The most distinctive feature of this site is a phenylalanine held out on a loop, with a second one close by on the neighboring strand and lysines and arginines around them. It belongs to a DUF2769 domain-containing protein from the DPANN group of archaea, and the binder is a 91-residue helical minibinder. Structures and rankings alike are computed, drawn from how a model scores each interface; nothing here was measured.

Target sequence: MAFRGRKVYGSYKTVSCVFCGKLAMNKNEQGLEVCAEHKERVMNNIKCTCGSLLEMRDGKFGTFFSCVNCGNISLRKALEMKQIME

Starting binder sequence: SNERREMIRDLIEDATDYVRLARRGRAPFPSEEYLDEAREIYREVDEELARKFERFIAKVEKKDIINKREMREIADAMRDIVDDLEELLNQ

Modelled complex:
């Protein structure tokens, strides 16, 4: 992928842990940005508001979720759904 | 220049991949990191095309959920950009 040959130099922009919002300095096994405390935590079992289980997708365009009924769901929205459903 | 033509070819490859994914109902929400990099490349290639890409971004970044009908509309918008890139490459 020619796009992926470009580099981002300098400090990485500040990113928040997907689980707690603290400074993310690590990635978990799924490639999600996490703080050190959540390095071993994984994102799974997210139900869409329609009741279907979301599928995590990751690729050169970033991380998002798919619902068979609703379509594509942003990481931010999926996190909101996770907190509501749990 | 050869470097500019190579940038155009790279944009065509990525945009075409996006169209294929979107038509299968699996187009991603491009990350801010991806969009920032792509935005800079489009600006280096062509100002008019960079403006068209900004309009495409506006369709995507305002949504947290993109249904299958909207996915098709987004695919069509990006296909238009691919067509413009191919035309630019032939100049």
């Amino acid at each position: 992928m020619a796009f992926r040959g470009r580099k981002v130099y300098g400090s990485y922009k500040t990113v928040s842990c997907v689980f707690c919002g603290k400074l993310a300095m690590n990635k978990n096994e799924q490639g999600l940005e996490v703080c050190a405390e959540h390095k071993e935590r994984v994102m799974n079992n997210i139900k869409c508001t329609c009741g279907s289980l979301l599928e995590m997708r990751d690729g050169k365009f970033g991380t998002f979720f798919s619902c068979v009924n609703c379509g594509n769901i942003s990481l931010r929205k999926a996190l909101e759904m996770k907190q509501i459903m749990e | 220049s050869n470097e500019r033509r190579e940038m155009i070819r790279d944009l065509i490859e990525d945009a075409t991949d996006y169209v294929r994914l979107a038509r299968r109902g699996r187009a991603p929400f491009p990350s801010e990191e991806y969009l920032d990099e792509a935005r800079e490349i489009y600006r280096e290639v062509d100002e008019e095309l960079a403006r068209k890409f900004e309009r495409f971004i506006a369709k995507v970044e305002k949504k947290d959920i993109i249904n299958k009908r909207e996915m098709r509309e987004i695919a069509d918008a990006m296909r238009d950009i691919v067509d413009d890139l191919e035309e630019l490459l032939n100049q």

The loop phenylalanine is target F61. In the starting model, binder residues Y18 and L21 on helix 1, P28 on the following loop and Y34 on helix 2 all lay against it. Binder F29 reached the second aromatic, F64, along with N72, I73 and S74. Around this greasy center, binder acids faced target lysines: D14 and D17 met K60, while E32 and D36 met K13. A second binder loop, residues 64 to 66, ran beside target residues 72 to 77. Each design below was compared with the parent sequence, meaning the best one so far.

## D64G

The first design carried one mutation, D64G, in the binder's second loop. It ranked better than the start and became the parent sequence. D64 had paired with target S74 through both backbone and side chain, and had rested against K77. G64 kept only the backbone pairing with S74. The contacts show losses and no gains, so they don't explain the improvement; they suggest only that the aspartate side chain was dispensable.

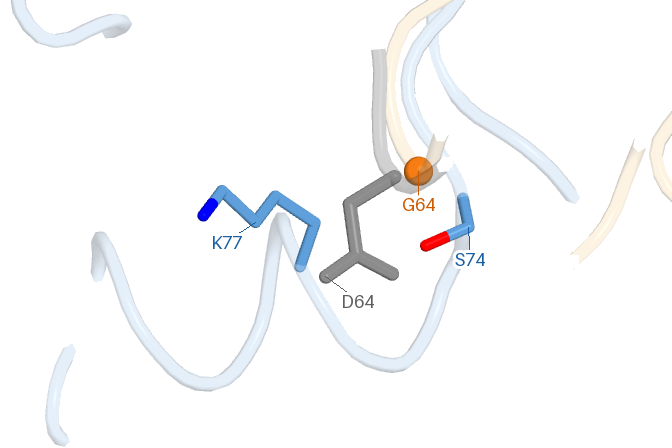
D64G in close-up, with the old side chain in gray, the new residue in orange and target residues S74 and K77 in blue. Throughout, dashed lines are the polar contacts of just the one model drawn; a bond that most other predictions lack is treated as absent in the text.

## L21Y/I41V

Next came L21Y on helix 1 with I41V on helix 2. The pair ranked far worse, and the parent sequence stayed as it was. Y21 still lay against target F61, as L21 had. V41 touched Y9 where I41 had touched F3, and the backbone hydrogen bond from binder G25 to target N72 disappeared. A bulkier, more polar tyrosine may have fitted poorly beside F61, but the two mutations were not separated, so neither can be blamed.

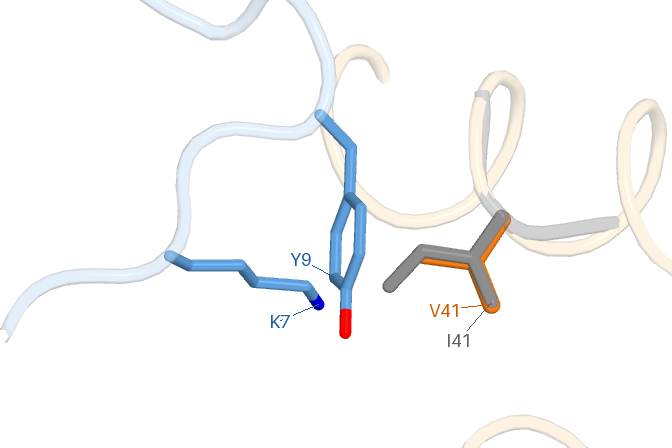
I41V in close-up, with the old binder laid onto the new pose and target residues K7 and Y9 shown.

## E44R

E44R reversed a charge further along helix 2. It was predicted to be neutral, and it was not carried forward. E44 had only grazed target R6, and R44 only grazed Y9. Some contacts elsewhere were lost, including those of binder E37 and A38 with F3. With so little contact before or after, this position probably sits at the rim, where even a change of charge matters little.

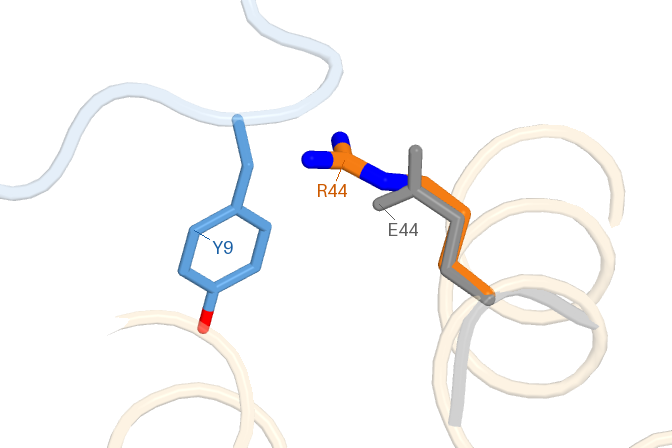
E44R in close-up, with the old binder laid onto the new pose and target residue Y9 shown.

## D17N/Y34E

This design joined D17N on helix 1 to Y34E on helix 2. It was predicted to be strongly deleterious, so the parent sequence held. D17 had formed a salt bridge with target K60 and also touched F61; Y34 had lain against F3 and F61. Neither replacement was placed reliably by the model. Asparagine gives up the negative charge facing a lysine, and glutamate puts a charge where an aromatic ring had met two others. Either loss could hurt, and the design doesn't say which did.

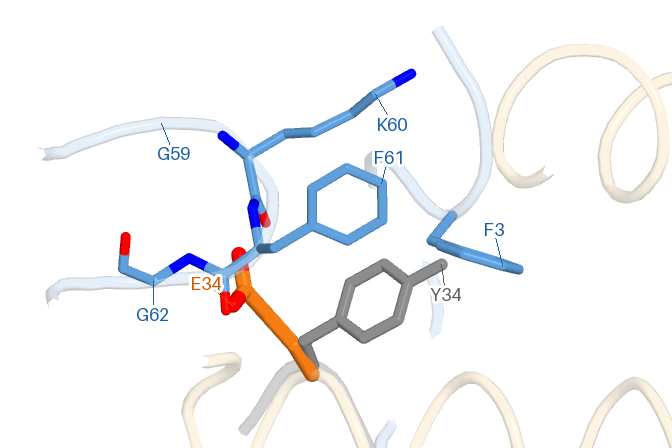
Y34E in close-up, laid onto the earlier design's pose, with target residues F3, G59, K60, F61 and G62 shown.

## G64E/I66V

Two mutations fell in the second loop, G64E and I66V. Together they ranked far worse and were dropped. In the parent sequence both residues paired with the target through their backbones, G64 with S74 and I66 with N72. In the variant, neither position could be modeled with any certainty. I66V is a small trim of a greasy side chain, while G64E adds a long charged one, so the glutamate is the likelier culprit, though that remains unproven.

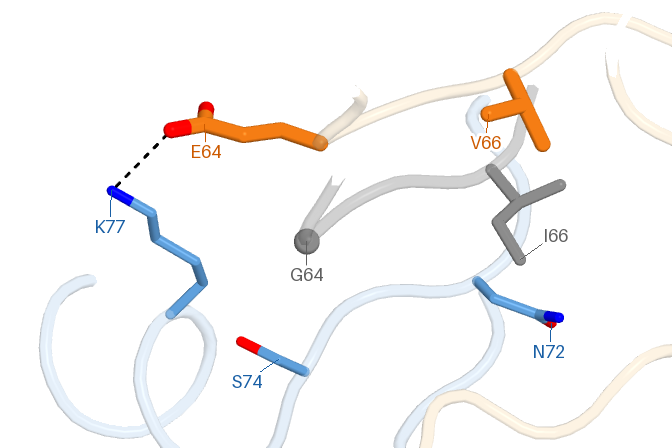
G64E and I66V in close-up, with target residues N72, S74 and K77 shown.

## D36N/I41V

I41V returned, this time beside D36N on the same helix. The design ranked better, and both mutations entered the parent sequence. D36 had made only marginal contact with target V8 and K13. N36 lay against K13, with a backbone hydrogen bond to it and a side-chain hydrogen bond to the backbone of T14. V41 kept the contact with F3. Binder E32 also gained contacts with V15 and S16. The new polar contacts at N36 may account for the gain, but the pair was tested only as a pair.

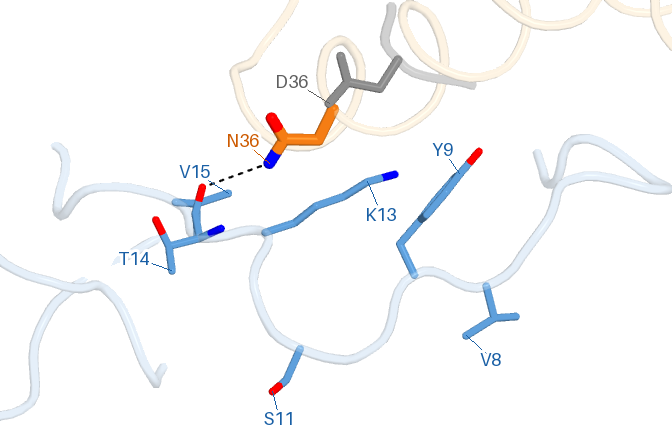
D36N in close-up, with target residues V8, Y9, S11, K13, T14 and V15 shown.

## R26A/N36D

Here N36 went back to aspartate, together with R26A in the first loop. The result was far worse, and N36 stayed. D36 formed a salt bridge with target K13 but lost the hydrogen bond to T14, and E32 let go of V15 and S16. R26 had sat near target R57, a like charge, and A26 made only light contacts. Removing that repulsion and gaining a salt bridge did not rescue the design. The contacts don't settle which mutation did the damage.

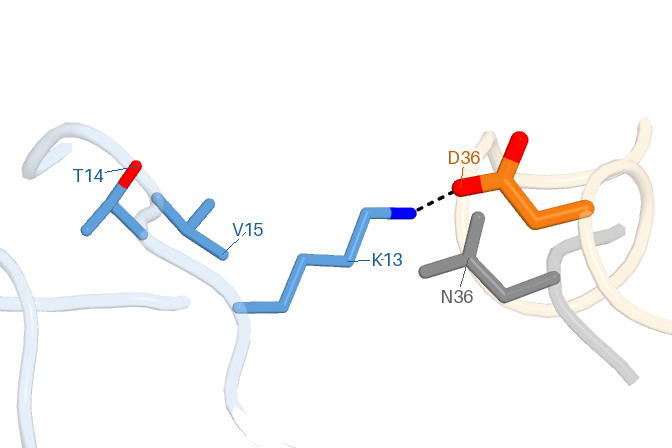
N36D in close-up, with target residues K13, T14 and V15 shown.

## D17V

D17V was tried alone. It was predicted to be strongly deleterious, leaving the parent sequence unchanged. D17 had bridged to target K60 and touched F61, whereas V17 had no dependable position in the model. Because nothing else changed, the drop belongs to this residue. Valine is greasy enough for F61 but cannot answer the lysine's charge, which is the likely reason for the loss.

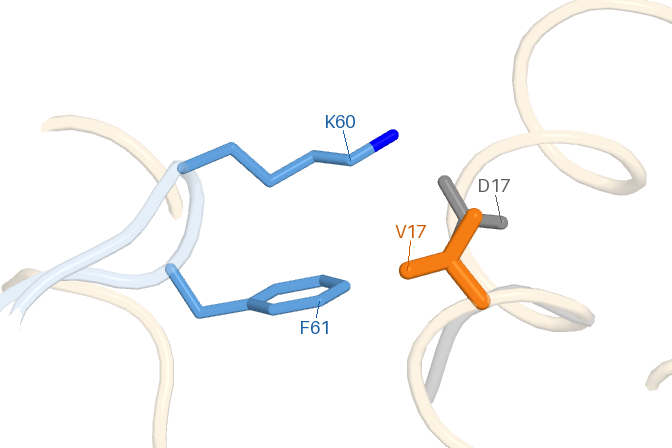
D17V in close-up, laid onto the earlier design's pose, with target residues K60 and F61 shown.

## E33N/E70M

E33N on helix 2 was paired with E70M on helix 4. This design ranked better, and both mutations were carried forward. Binder E33 had a salt bridge with target K27 but also sat near the target's own E33, a like charge. N33 rested against V15 instead, and neighboring E32 gained a salt bridge with target R76. Residue 70 had no lasting contact with the target before or after. Relief of the repulsion between the two glutamates is a plausible cause, although E70M was never tested apart from it.

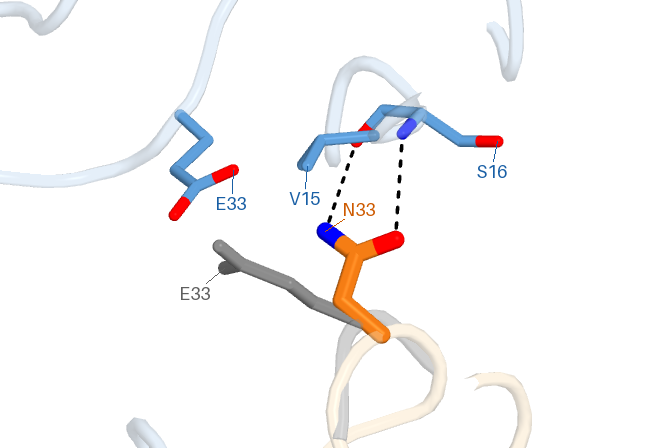
E33N in close-up, with the old binder laid onto the new pose and target residues V15, S16 and E33 shown.

## F29Q

F29Q changed the aromatic residue of the first loop. Alone, it ranked far worse and was rejected. F29 had covered target F64, N72, I73 and S74, the widest reach of any single binder side chain. The model could not place Q29 with confidence. Glutamine is polar and has no ring, so it probably makes a poor partner for F64 and I73.

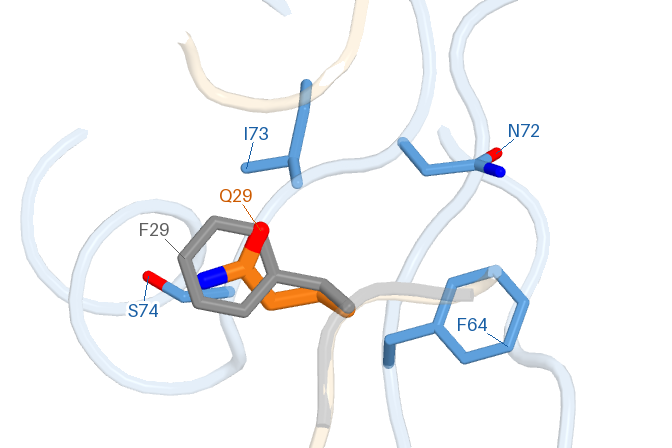
F29Q in close-up, laid onto the earlier design's pose, with target residues F64, N72, I73 and S74 shown.

## E32K/I65W

This design combined E32K on helix 2 with I65W in the second loop. It was predicted to be strongly deleterious, and the parent sequence remained. E32 had held a salt bridge with target R76, and I65 had lain against I73 and K77. Neither new side chain had a reliable position. Lysine would set a positive charge against an arginine, and tryptophan is much larger than isoleucine; either could be at fault.

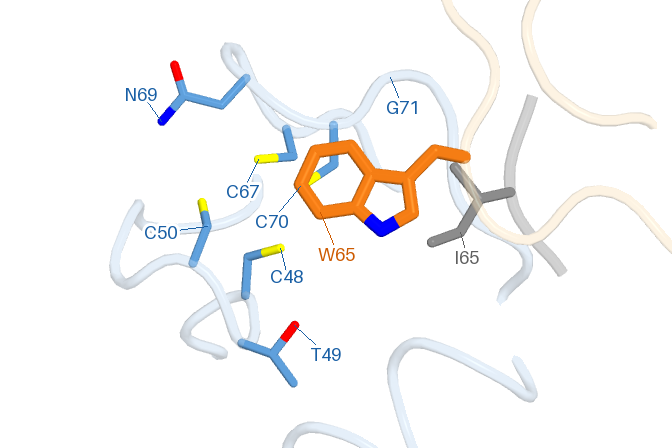
I65W in close-up, laid onto the earlier design's pose, with target residues C48, T49, C50, C67, N69, C70 and G71 shown.

## E44R, on the newer parent

E44R came back, now on the updated parent sequence. Again it was predicted to be neutral, and again it was left out. E44 had no lasting contact with the target, and R44 made only a glancing one with Y9. The repeat supports the view of residue 44 as peripheral.

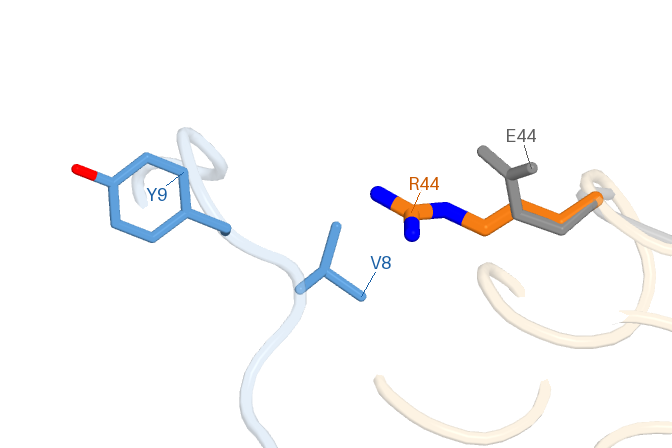
E44R in close-up on the newer parent, with the old binder laid onto the new pose and target residues V8 and Y9 shown.

## F29S/Y34Q

F29S and Y34Q removed two aromatic rings at once. The design ranked far worse and was discarded. F29 had covered F64, N72, I73 and S74, and Y34 had lain against F3 and F61; neither serine nor glutamine was placed convincingly. Losing ring surface against the target's phenylalanines is the likely problem. F29Q had already shown that residue 29 is sensitive by itself, so the share owed to Y34Q is unknown.

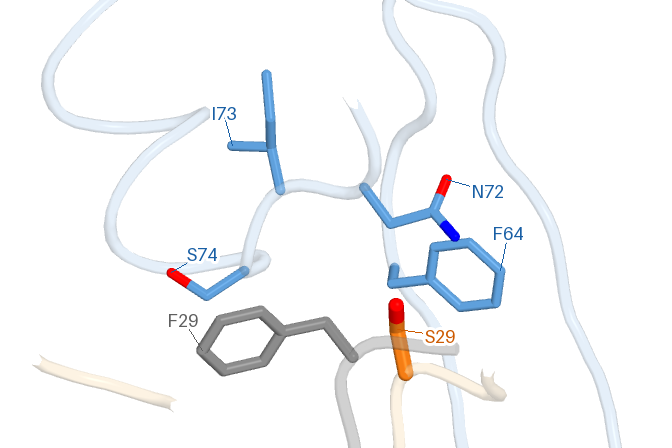
F29S in close-up, laid onto the earlier design's pose, with target residues F64, N72, I73 and S74 shown.

## G64Y

G64Y put a large aromatic residue in the second loop. It ranked far worse, and G64 was kept. Y64 gained contact with target K77 but lost the backbone pairing with S74. Nearby, I65 came away from K77 and S31 from G62. The bulk of the side chain probably disturbed the loop's close approach, and the new contact did not make up for it.

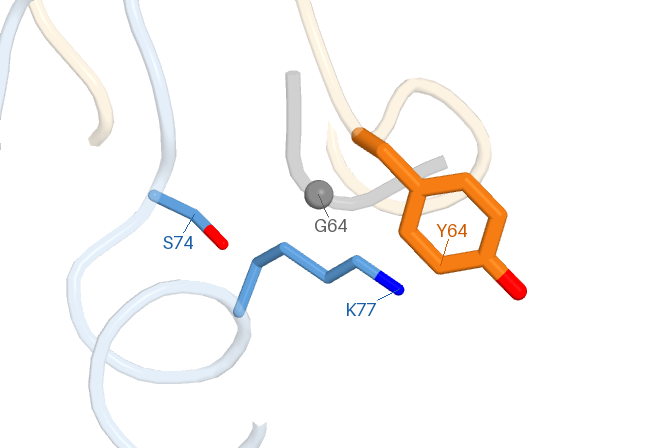
G64Y in close-up, with target residues S74 and K77 shown.

## L11I/S31A

L11I on helix 1 was joined with S31A at the start of helix 2. The pair ranked worse, though not among the steepest falls, and was not adopted. The whole binder shifted. I11 met target Y9 instead of F3, and A31 lost both its backbone pairing with F61 and its contact with G62. D17 lost its salt bridge with K60, while D14 gained contacts with Y9 and F61. With so much moving together, the contacts can't assign the loss to either mutation.

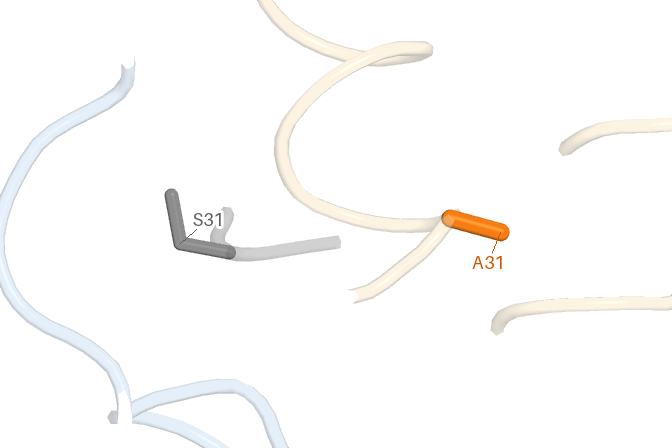
S31A in close-up, with the old binder laid onto the new pose and no target residue near enough to be drawn.

## E40K/E44N

The last design changed two helix 2 glutamates, E40K and E44N. It was predicted to be neutral, so the parent sequence stood. E40 had brushed target K13 and K40 brushed T14, while residue 44 made no lasting contact in either form. Positions this lightly engaged probably have little influence.

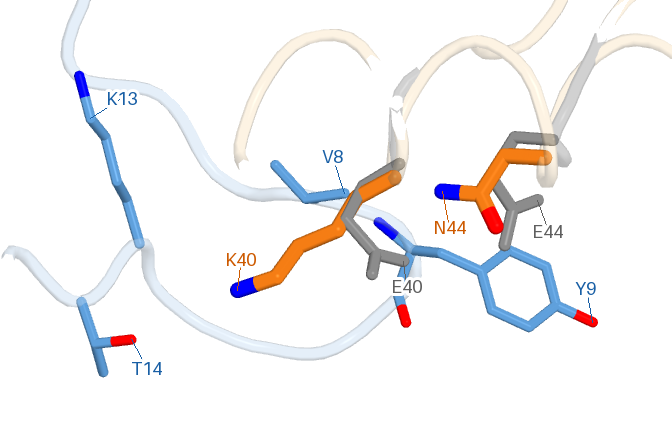
E40K and E44N in close-up, with target residues V8, Y9, K13 and T14 shown.

## The best design

The overall best was the E33N/E70M design, which also carried D64G, D36N and I41V. It ranked far better than the start.

Final binder sequence: SNERREMIRDLIEDATDYVRLARRGRAPFPSENYLNEAREVYREVDEELARKFERFIAKVEKKGIINKRMMREIADAMRDIVDDLEELLNQ

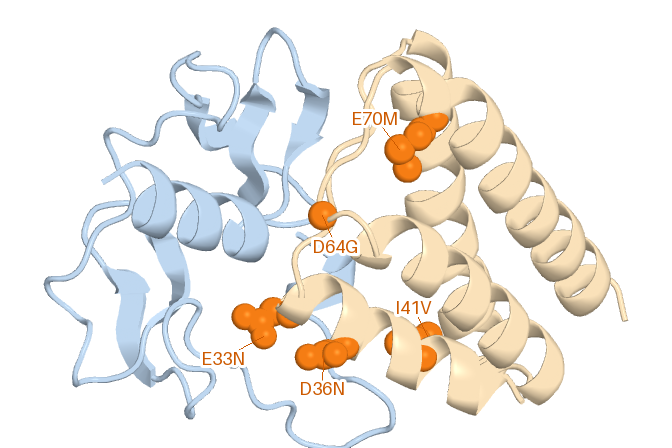
The whole final complex, with the target in pale blue, the binder in pale orange and the side chains that differ from the start as orange spheres.

## What this target wants from a binder

The predictions favor an aromatic residue at binder position 29, set against target F64 and I73; a polar replacement alone was enough to spoil the design. They also favor an acid at position 17, facing K60. Tyrosine at 34, against F3 and F61, looks valuable too, but it was only ever changed alongside another sensitive residue.

In the second loop, glycine at 64 was preferred to aspartate and far preferred to tyrosine, and glutamate failed there in company with I66V. Small is the safer choice, with the backbone left free to pair with S74. Larger or charged side chains there are best avoided.

Along helix 2, asparagine at 36 and 33 appeared in the designs that improved, near K13 and V15, but always with a partner mutation. Valine at 41 is acceptable in the right company. An acid at 32 suits R76, though its reversal to lysine was never isolated. Position 44 tolerated a change of charge, so the predictions favor spending effort on the aromatic center and its lysine neighbor before the rim.